# Nanobody designs against a Bacillota helix-turn-helix protein

Target, a helix-turn-helix protein from Bacillota: MVLFAQRLKEIRVSQKITQKAVAEFLNIKETSYQHYEYGKREPNYETLFKLCHYFNVSADYLLGLSDDPIIHRKEDTHEQ

Starting nanobody binder, numbered sequentially along the chain: EVQLVESGGGLVQAGGSLRLSCVASGIIPVDAQLAWYRQPPGNERDWVATIRGDSTLYADSVKGRFTVSRDNAKNTLYLQMNSLEPEDTATYYCWDNELRIWGQGTLVTVSS

A model of the two together, with the target as the first chain:
Amino acid sequence: MVLFAQRLKEIRVSQKITQKAVAEFLNIKETSYQHYEYGKREPNYETLFKLCHYFNVSADYLLGLSDDPIIHRKEDTHEQ
Amino acid sequence: EVQLVESGGGLVQAGGSLRLSCVASGIIPVDAQLAWYRQPPGNERDWVATIRGDSTLYADSVKGRFTVSRDNAKNTLYLQMNSLEPEDTATYYCWDNELRIWGQGTLVTVSS
């Protein structure tokens, strides 16, 4: 899950949000959050869910299953 | 009904540049999340870039070559494409994540 840590950091930096702000949202210590970005810690389901909603990013993107960060819905069918 | 209309596509030689525009027929909120996608011939639609306010994010394949921007007064999303490669050949679509609508696409062909 090297890609998770890399993508998490990239999204946070792109949105100009501090590590401290994300840690406060998750209600954890800043050092504990930093371990996610350093690849020393993996999120549980609840943490992943919160991160996806906080950043408005798909879980598939954070997990490396997709290169698309947008959360898809079935009604987003693009046939015109 | 709000519509997105892409333009600026065409034929360009490798190494060239092209600027795509996506004009909305209605007001797009300043903090709306907008994106560019592309669909190479015979392939799935791939994400290219996203913009929301000052926040931008790019697919690895286009970082350093493409720049997404917007003009809120004109309800227009832009994609500046530099150092184009044949692999960039695709139909390019804009996406409004708030309204969840696609544009009709503009074809970009990069010849070697």

All structures and outcomes described here were computed, and none is an experimental measurement of binding.

## 1. G53L and S55A

With G53L and S55A in CDR2, the design ranked better than the starting nanobody. The binder's Ser55 had hydrogen-bonded to the backbone of target Ser14 and rested against target Gln15. Alanine, which lacks the hydroxyl, kept only the Gln15 contact. Position 53 made no lasting contact with the target as either glycine or leucine. The contacts therefore did not explain the gain, and neither edit could be credited alone. Both were carried forward as the working design.

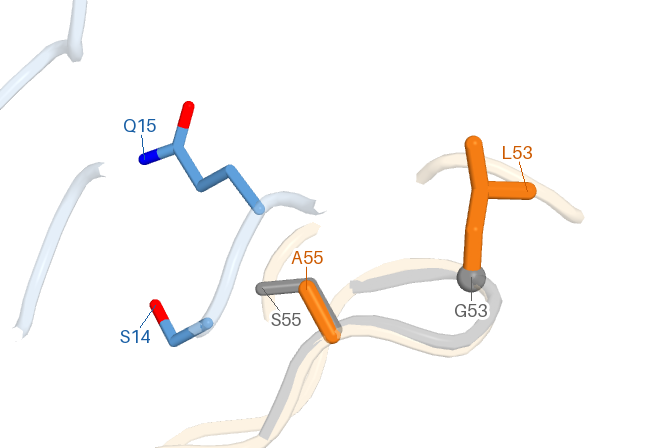
S55A and G53L with target Ser14 and Gln15, showing old side chains in gray, new ones in orange and target residues in blue. Throughout, dashed lines are the polar contacts of just the one model drawn; a bond that most other predictions lack is treated as absent in the text.

## 2. W95R and N97E

The CDR3 edits W95R and N97E scored far below the working design. The binder's Trp95 had lain against target His72 and Asp76, while its Asn97 had grazed target Asn56, Ile70 and Ile71. The variant could not be placed reliably on the target, so its new contacts were unknown. Losing a broad aromatic surface and bringing a charge near two isoleucines were both plausible costs. Neither edit was kept.

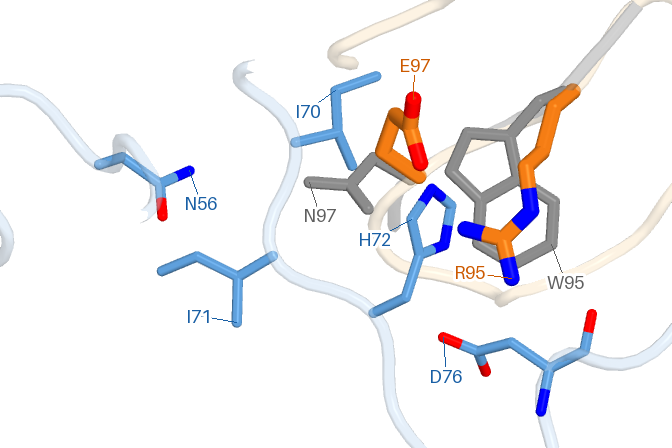
W95R and N97E laid onto the earlier design's pose, with target Asn56, Ile70, Ile71, His72 and Asp76.

## 3. A35S, N97R and R100Q

A design combining A35S in CDR1 with N97R and R100Q in CDR3 ranked far worse and was discarded. The binder's Arg100 had formed a salt bridge with target Asp76 and a hydrogen bond to the backbone of target Ile71, despite lying near the like charge of target Arg73. Binder Ala35 and Asn97 had made only light contacts, both including target Ile70. No dependable pose emerged for the variant, and the loss could not be assigned to any one edit.

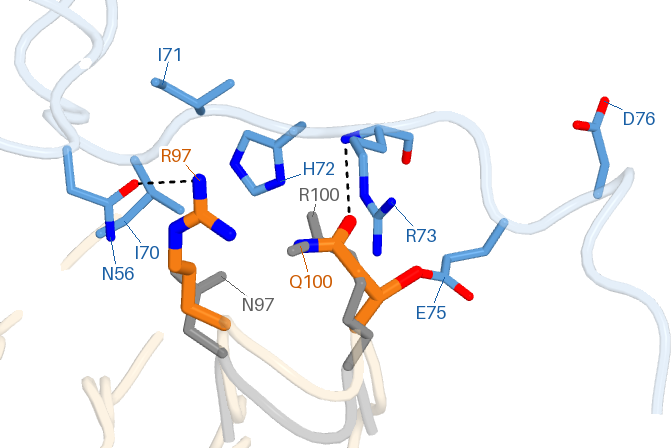
R100Q and N97R with target Asn56, Ile70, Ile71, His72, Arg73, Glu75 and Asp76.

## 4. A55N

A55N in CDR2 left the ranking about where it was. Whereas alanine had met only target Gln15, asparagine also reached target Ser14 and hydrogen-bonded to target Lys16. The neighbouring binder residue, Asp54, gained a backbone hydrogen bond to Lys16 as well. These added bonds brought no clear benefit, perhaps because they merely replaced bonds to water. The working design retained Ala55.

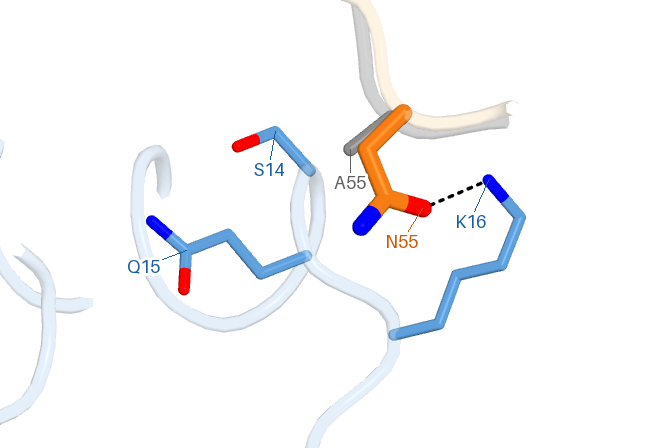
A55N with target Ser14, Gln15 and Lys16.

## 5. T50S and D54T

The CDR2 pair T50S and D54T scored about level with the working design and was not adopted. Binder Thr50 had brushed target Pro69 and Ile70, and the smaller serine brushed only Ile70. At binder position 54, threonine kept aspartate's faint contact with target Lys16 and added one with target Ser14. Elsewhere, the binder's Trp102 shifted from target His78 to Gln80. Exchanging one set of marginal contacts for another apparently mattered little.

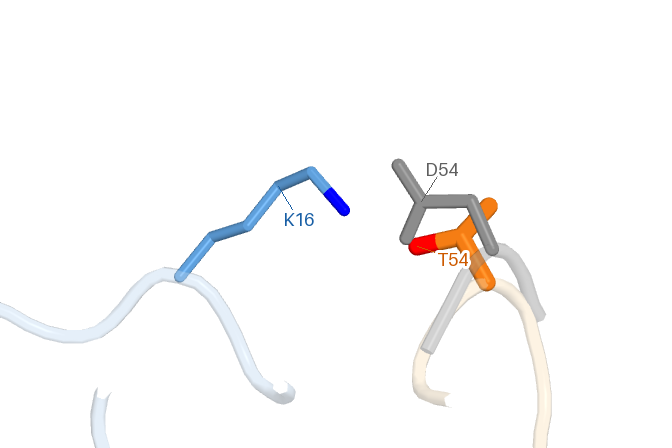
D54T with target Lys16.

## 6. A55L and N97I

Introducing A55L in CDR2 and N97I in CDR3 put the design far below the working design. Binder Ala55 had sat against target Gln15, and binder Asn97 had lightly met target Asn56, Ile70 and Ile71. The variant's placement was too uncertain to yield contacts. Either branched, nonpolar side chain might have fitted poorly, although the presence of nearby target isoleucines could make N97I look attractive. Both edits were dropped.

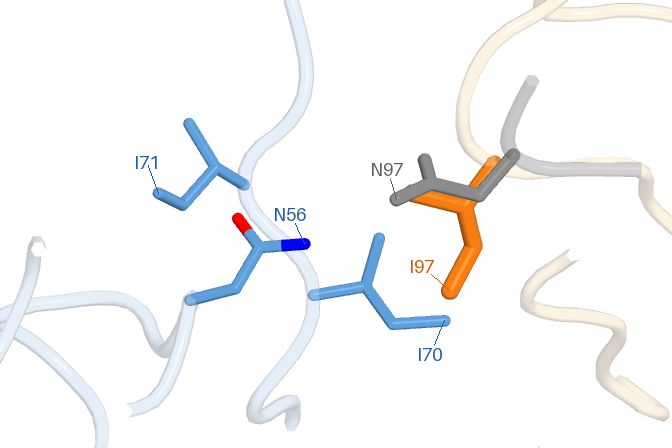
N97I laid onto the earlier design's pose, with target Asn56, Ile70 and Ile71.

## 7. D54G

On its own, D54G in CDR2 ranked worse. The faint contact between binder Asp54 and target Lys16 disappeared, and the binder's Trp95, in another loop, lost its contact with target His72. Since threonine had been tolerated at position 54 in design 5, the negative charge was probably not essential. Glycine may instead have loosened CDR2 and altered how the binder sat. Asp54 stayed in the working design.

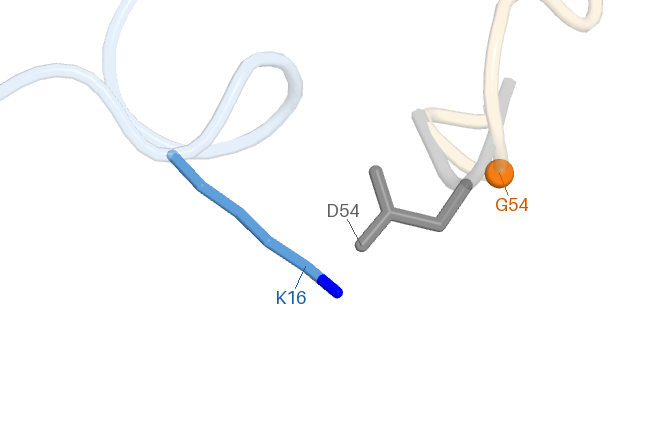
D54G with target Lys16.

## 8. W95N

The single CDR3 edit W95N scored far below the working design and was rejected. The binder's tryptophan had covered target His72 and Asp76, whereas the asparagine variant had no trustworthy pose. This design isolated position 95 and suggested that a small polar amide could not stand in for the large indole ring. Removal of that ring might also have accounted for the result of design 2.

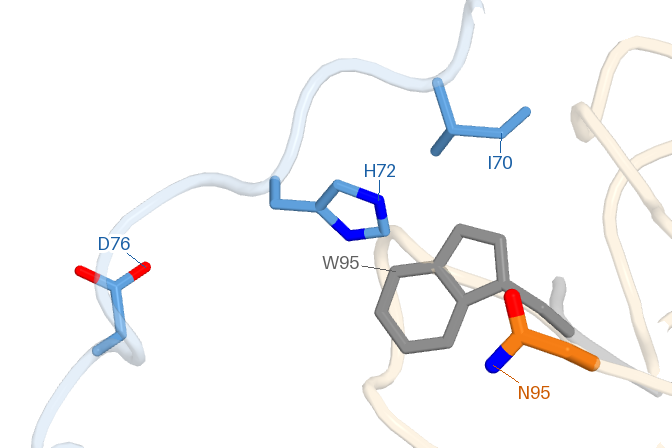
W95N with target Ile70, His72 and Asp76.

## 9. D54E and L57E

Together, D54E and L57E in CDR2 ranked far worse, and neither was retained. Binder Leu57 had nestled against target Glu10 and Pro69, while binder Asp54 had only skimmed target Lys16. The variant's position on the target was unresolved. L57E seemed the likelier cause, because it would put a negative charge beside Glu10 and withdraw a nonpolar partner from Pro69, but it was not tested separately.

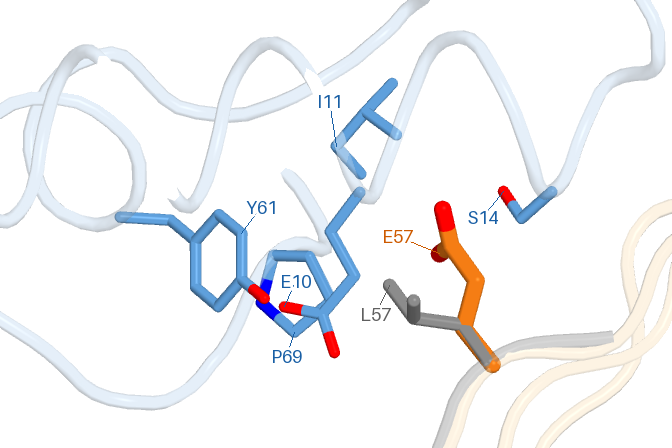
L57E laid onto the earlier design's pose, with target Glu10, Ile11, Ser14, Tyr61 and Pro69.

## 10. T50L, R52Q and R100E

With T50L and R52Q in CDR2 and R100E in CDR3, the design scored above the working design and replaced it. Binder Leu50 fitted against target Pro69 and Ile70, a nonpolar patch that threonine had scarcely reached. Binder Gln52 hydrogen-bonded to target Asn56, where arginine had held no persistent contact. Binder Glu100 gave up arginine's salt bridge to target Asp76 and its bond to the Ile71 backbone, and lay against target Lys74. It also removed the like-charge pairing with target Arg73.

Elsewhere, binder Asn97 settled against target Ile70 and hydrogen-bonded to the Ile71 backbone, while binder Trp95 and Trp102 lost contact with target Asp76 and His78, respectively. Better nonpolar fit and less repulsion could both have helped, but the shares of the three edits could not be separated.

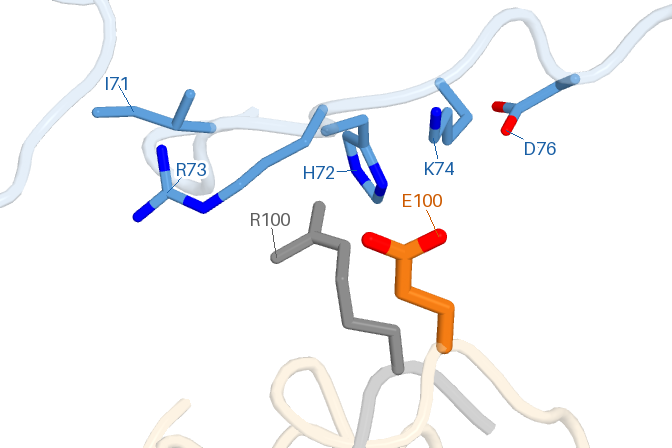
R100E with target Ile71, His72, Arg73, Lys74 and Asp76.

## 11. A55Y and N97L

A55Y in CDR2 and N97L in CDR3 gave a design that ranked far worse and was set aside. Binder Tyr55 kept the contact with target Gln15 and extended it to Ser14. Binder Leu97, with no polar side-chain group, lost asparagine's hydrogen bond to the target Ile71 backbone and only grazed Asn56, Ile70, Ile71 and Arg73. The bond from binder Gln52 to target Asn56 also vanished, although binder Glu100 gained contact with target Arg73. The lost hydrogen bonds offered a plausible explanation, but a cost from the bulky tyrosine could not be excluded.

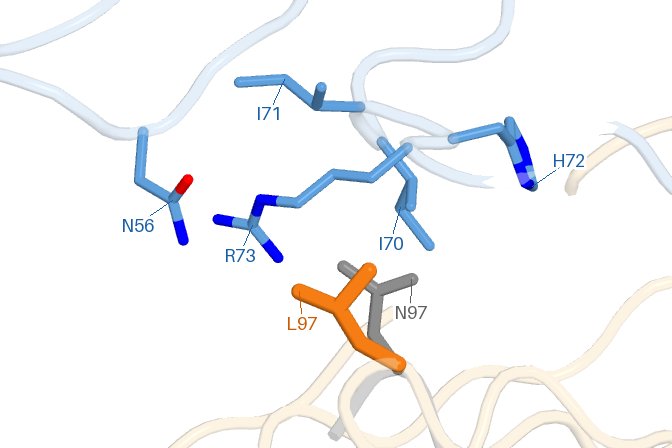
N97L with target Asn56, Ile70, Ile71, His72 and Arg73.

## 12. V30I

The ranking was essentially unchanged by V30I in CDR1. Neither valine nor isoleucine engaged the target consistently, so the extra carbon presumably had little to act on. The working design kept Val30.

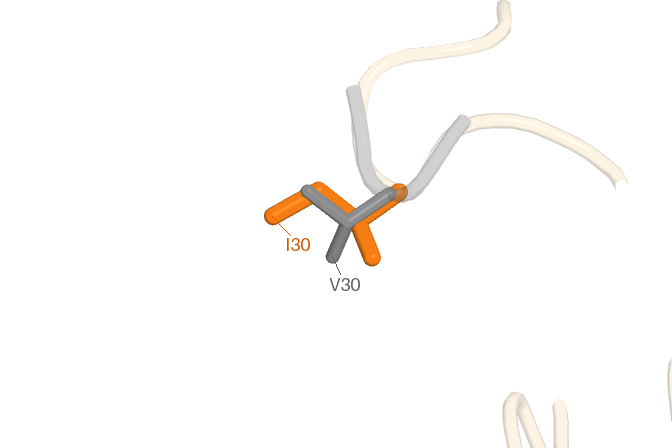
V30I, with no target residue near enough to be drawn.

## 13. E100G

E100G in CDR3 ranked better and was carried into the working design. The glutamate's contact with target Lys74 gave way to a hydrogen bond between the backbones of binder Gly100 and target Thr77. Binder Glu98 also gained a backbone hydrogen bond to Lys74, and binder Trp102 came to rest on target Asp76. Removing the side chain probably let CDR3 approach this target loop closely enough for its main chain to take part.

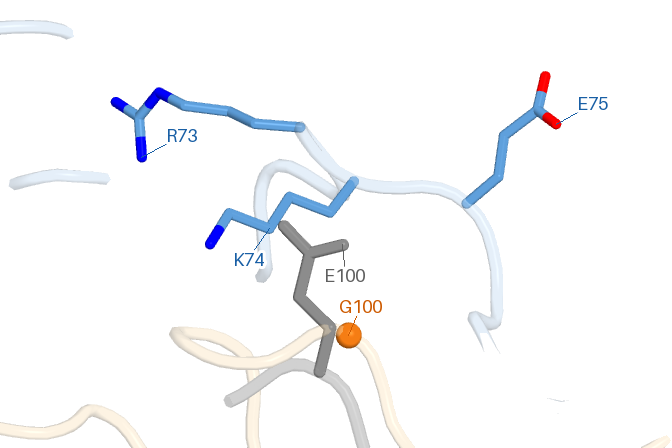
E100G with target Arg73, Lys74 and Glu75.

## 14. L50T, A55S and G100R

Restoring three starting residues through L50T, A55S and G100R scored far below the working design, and the edits were not kept. Binder Thr50 made only weak contact with target Pro69 and Ile70. Binder Ser55 regained its bond to the target Ser14 backbone. Binder Arg100 recovered its bond to the target Ile71 backbone and its salt bridge with Asp76, again close to Arg73.

In exchange, the bond to target Thr77 was lost, as were the binder's Asn97 and Glu98 hydrogen bonds and the contact between its Trp102 and target Asp76. The restored polar interactions apparently did not compensate for the poorer fit, though no single edit could be blamed.

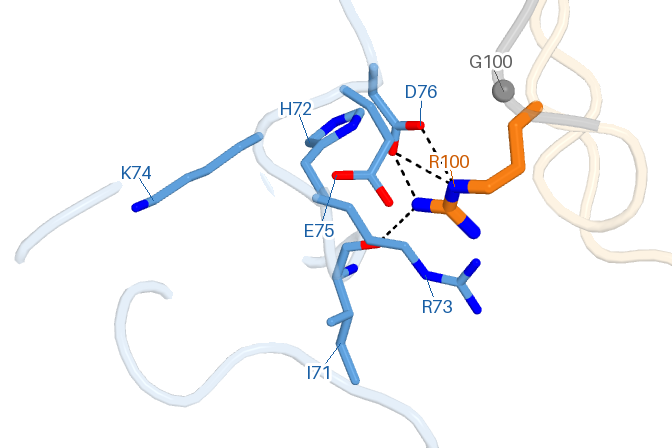
G100R with target Ile71, His72, Arg73, Lys74, Glu75 and Asp76.

## 15. G100Q and I101N

The CDR3 edits G100Q and I101N ranked worse and were not adopted. Binder Gln100 leaned on target Arg73 and hydrogen-bonded to its backbone, replacing glycine's bond to Thr77. Binder Asn101 lost isoleucine's light contacts with target Asp76 and Thr77. Although binder Gln33 gained a bond to the target Asn56 backbone, the Glu98 bond and Trp102 contact that had accompanied glycine disappeared. This was consistent with a side chain at position 100 hindering close approach, but I101N may have contributed.

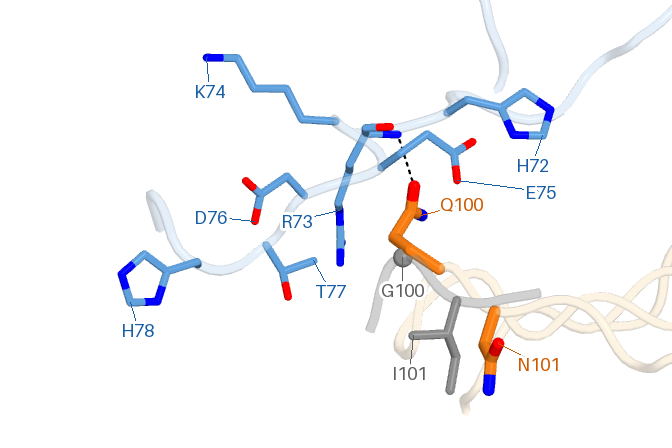
G100Q and I101N with target His72, Arg73, Lys74, Glu75, Asp76, Thr77 and His78.

## 16. E98D

Shortening a CDR3 side chain with E98D scored about the same as the working design. Aspartate preserved the backbone hydrogen bond to target Lys74, an interaction that would be expected to depend little on side-chain length. The binder's Glu98 was retained.

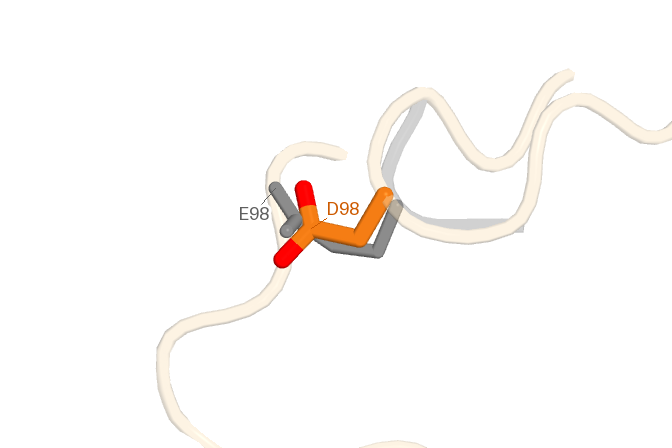
E98D, with no target residue close enough to appear.

## Final design and target preferences

Design 13 was the best overall and ranked far better than the start, carrying T50L, R52Q, G53L, S55A and R100G. Its interface was predicted with moderate confidence.

Final sequence: EVQLVESGGGLVQAGGSLRLSCVASGIIPVDAQLAWYRQPPGNERDWVALIQLDATLYADSVKGRFTVSRDNAKNTLYLQMNSLEPEDTATYYCWDNELGIWGQGTLVTVSS

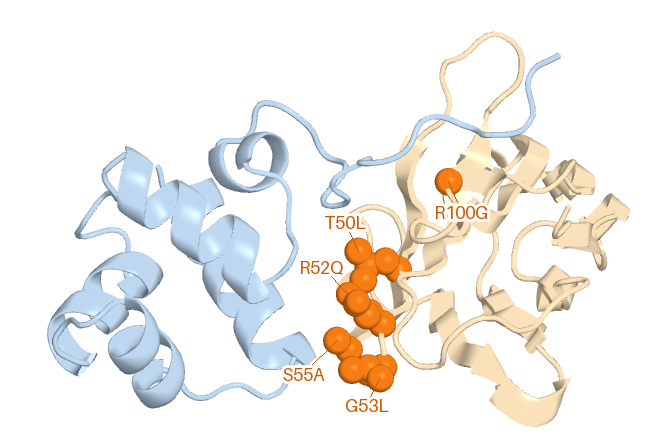
The whole final complex, with the target in pale blue, the binder in pale orange and side chains that differ from the start as orange spheres.

The predictions favored nonpolar and aromatic side chains around target Pro69, Ile70 and His72, supplied by the binder's Leu50, Leu57 and Trp95. Binder Leu57 also met target Glu10 and Tyr61. The binder's framework contributed residues that were never edited: Tyr37 hydrogen-bonded to target Asp68 and His72, Trp47 lay against Asp68 and Pro69, Lys63 formed a salt bridge with Glu10, and Trp102 rested on Asp76.

The favored design placed neutral amides at binder positions 52 and 97, bonding to target Asn56 and the Ile71 backbone. Glycine was preferred at binder position 100, where it accompanied backbone hydrogen bonds to target Lys74 and Thr77. Alanine or asparagine served at position 55, and either acidic residue at 98.

The predictions argued against replacing binder Trp95 with a small polar residue or placing glycine at 54. They also disfavored replacing Asn97, charging position 57, adding a large side chain at 55 or returning arginine to 100, although each of these was tested only alongside other edits.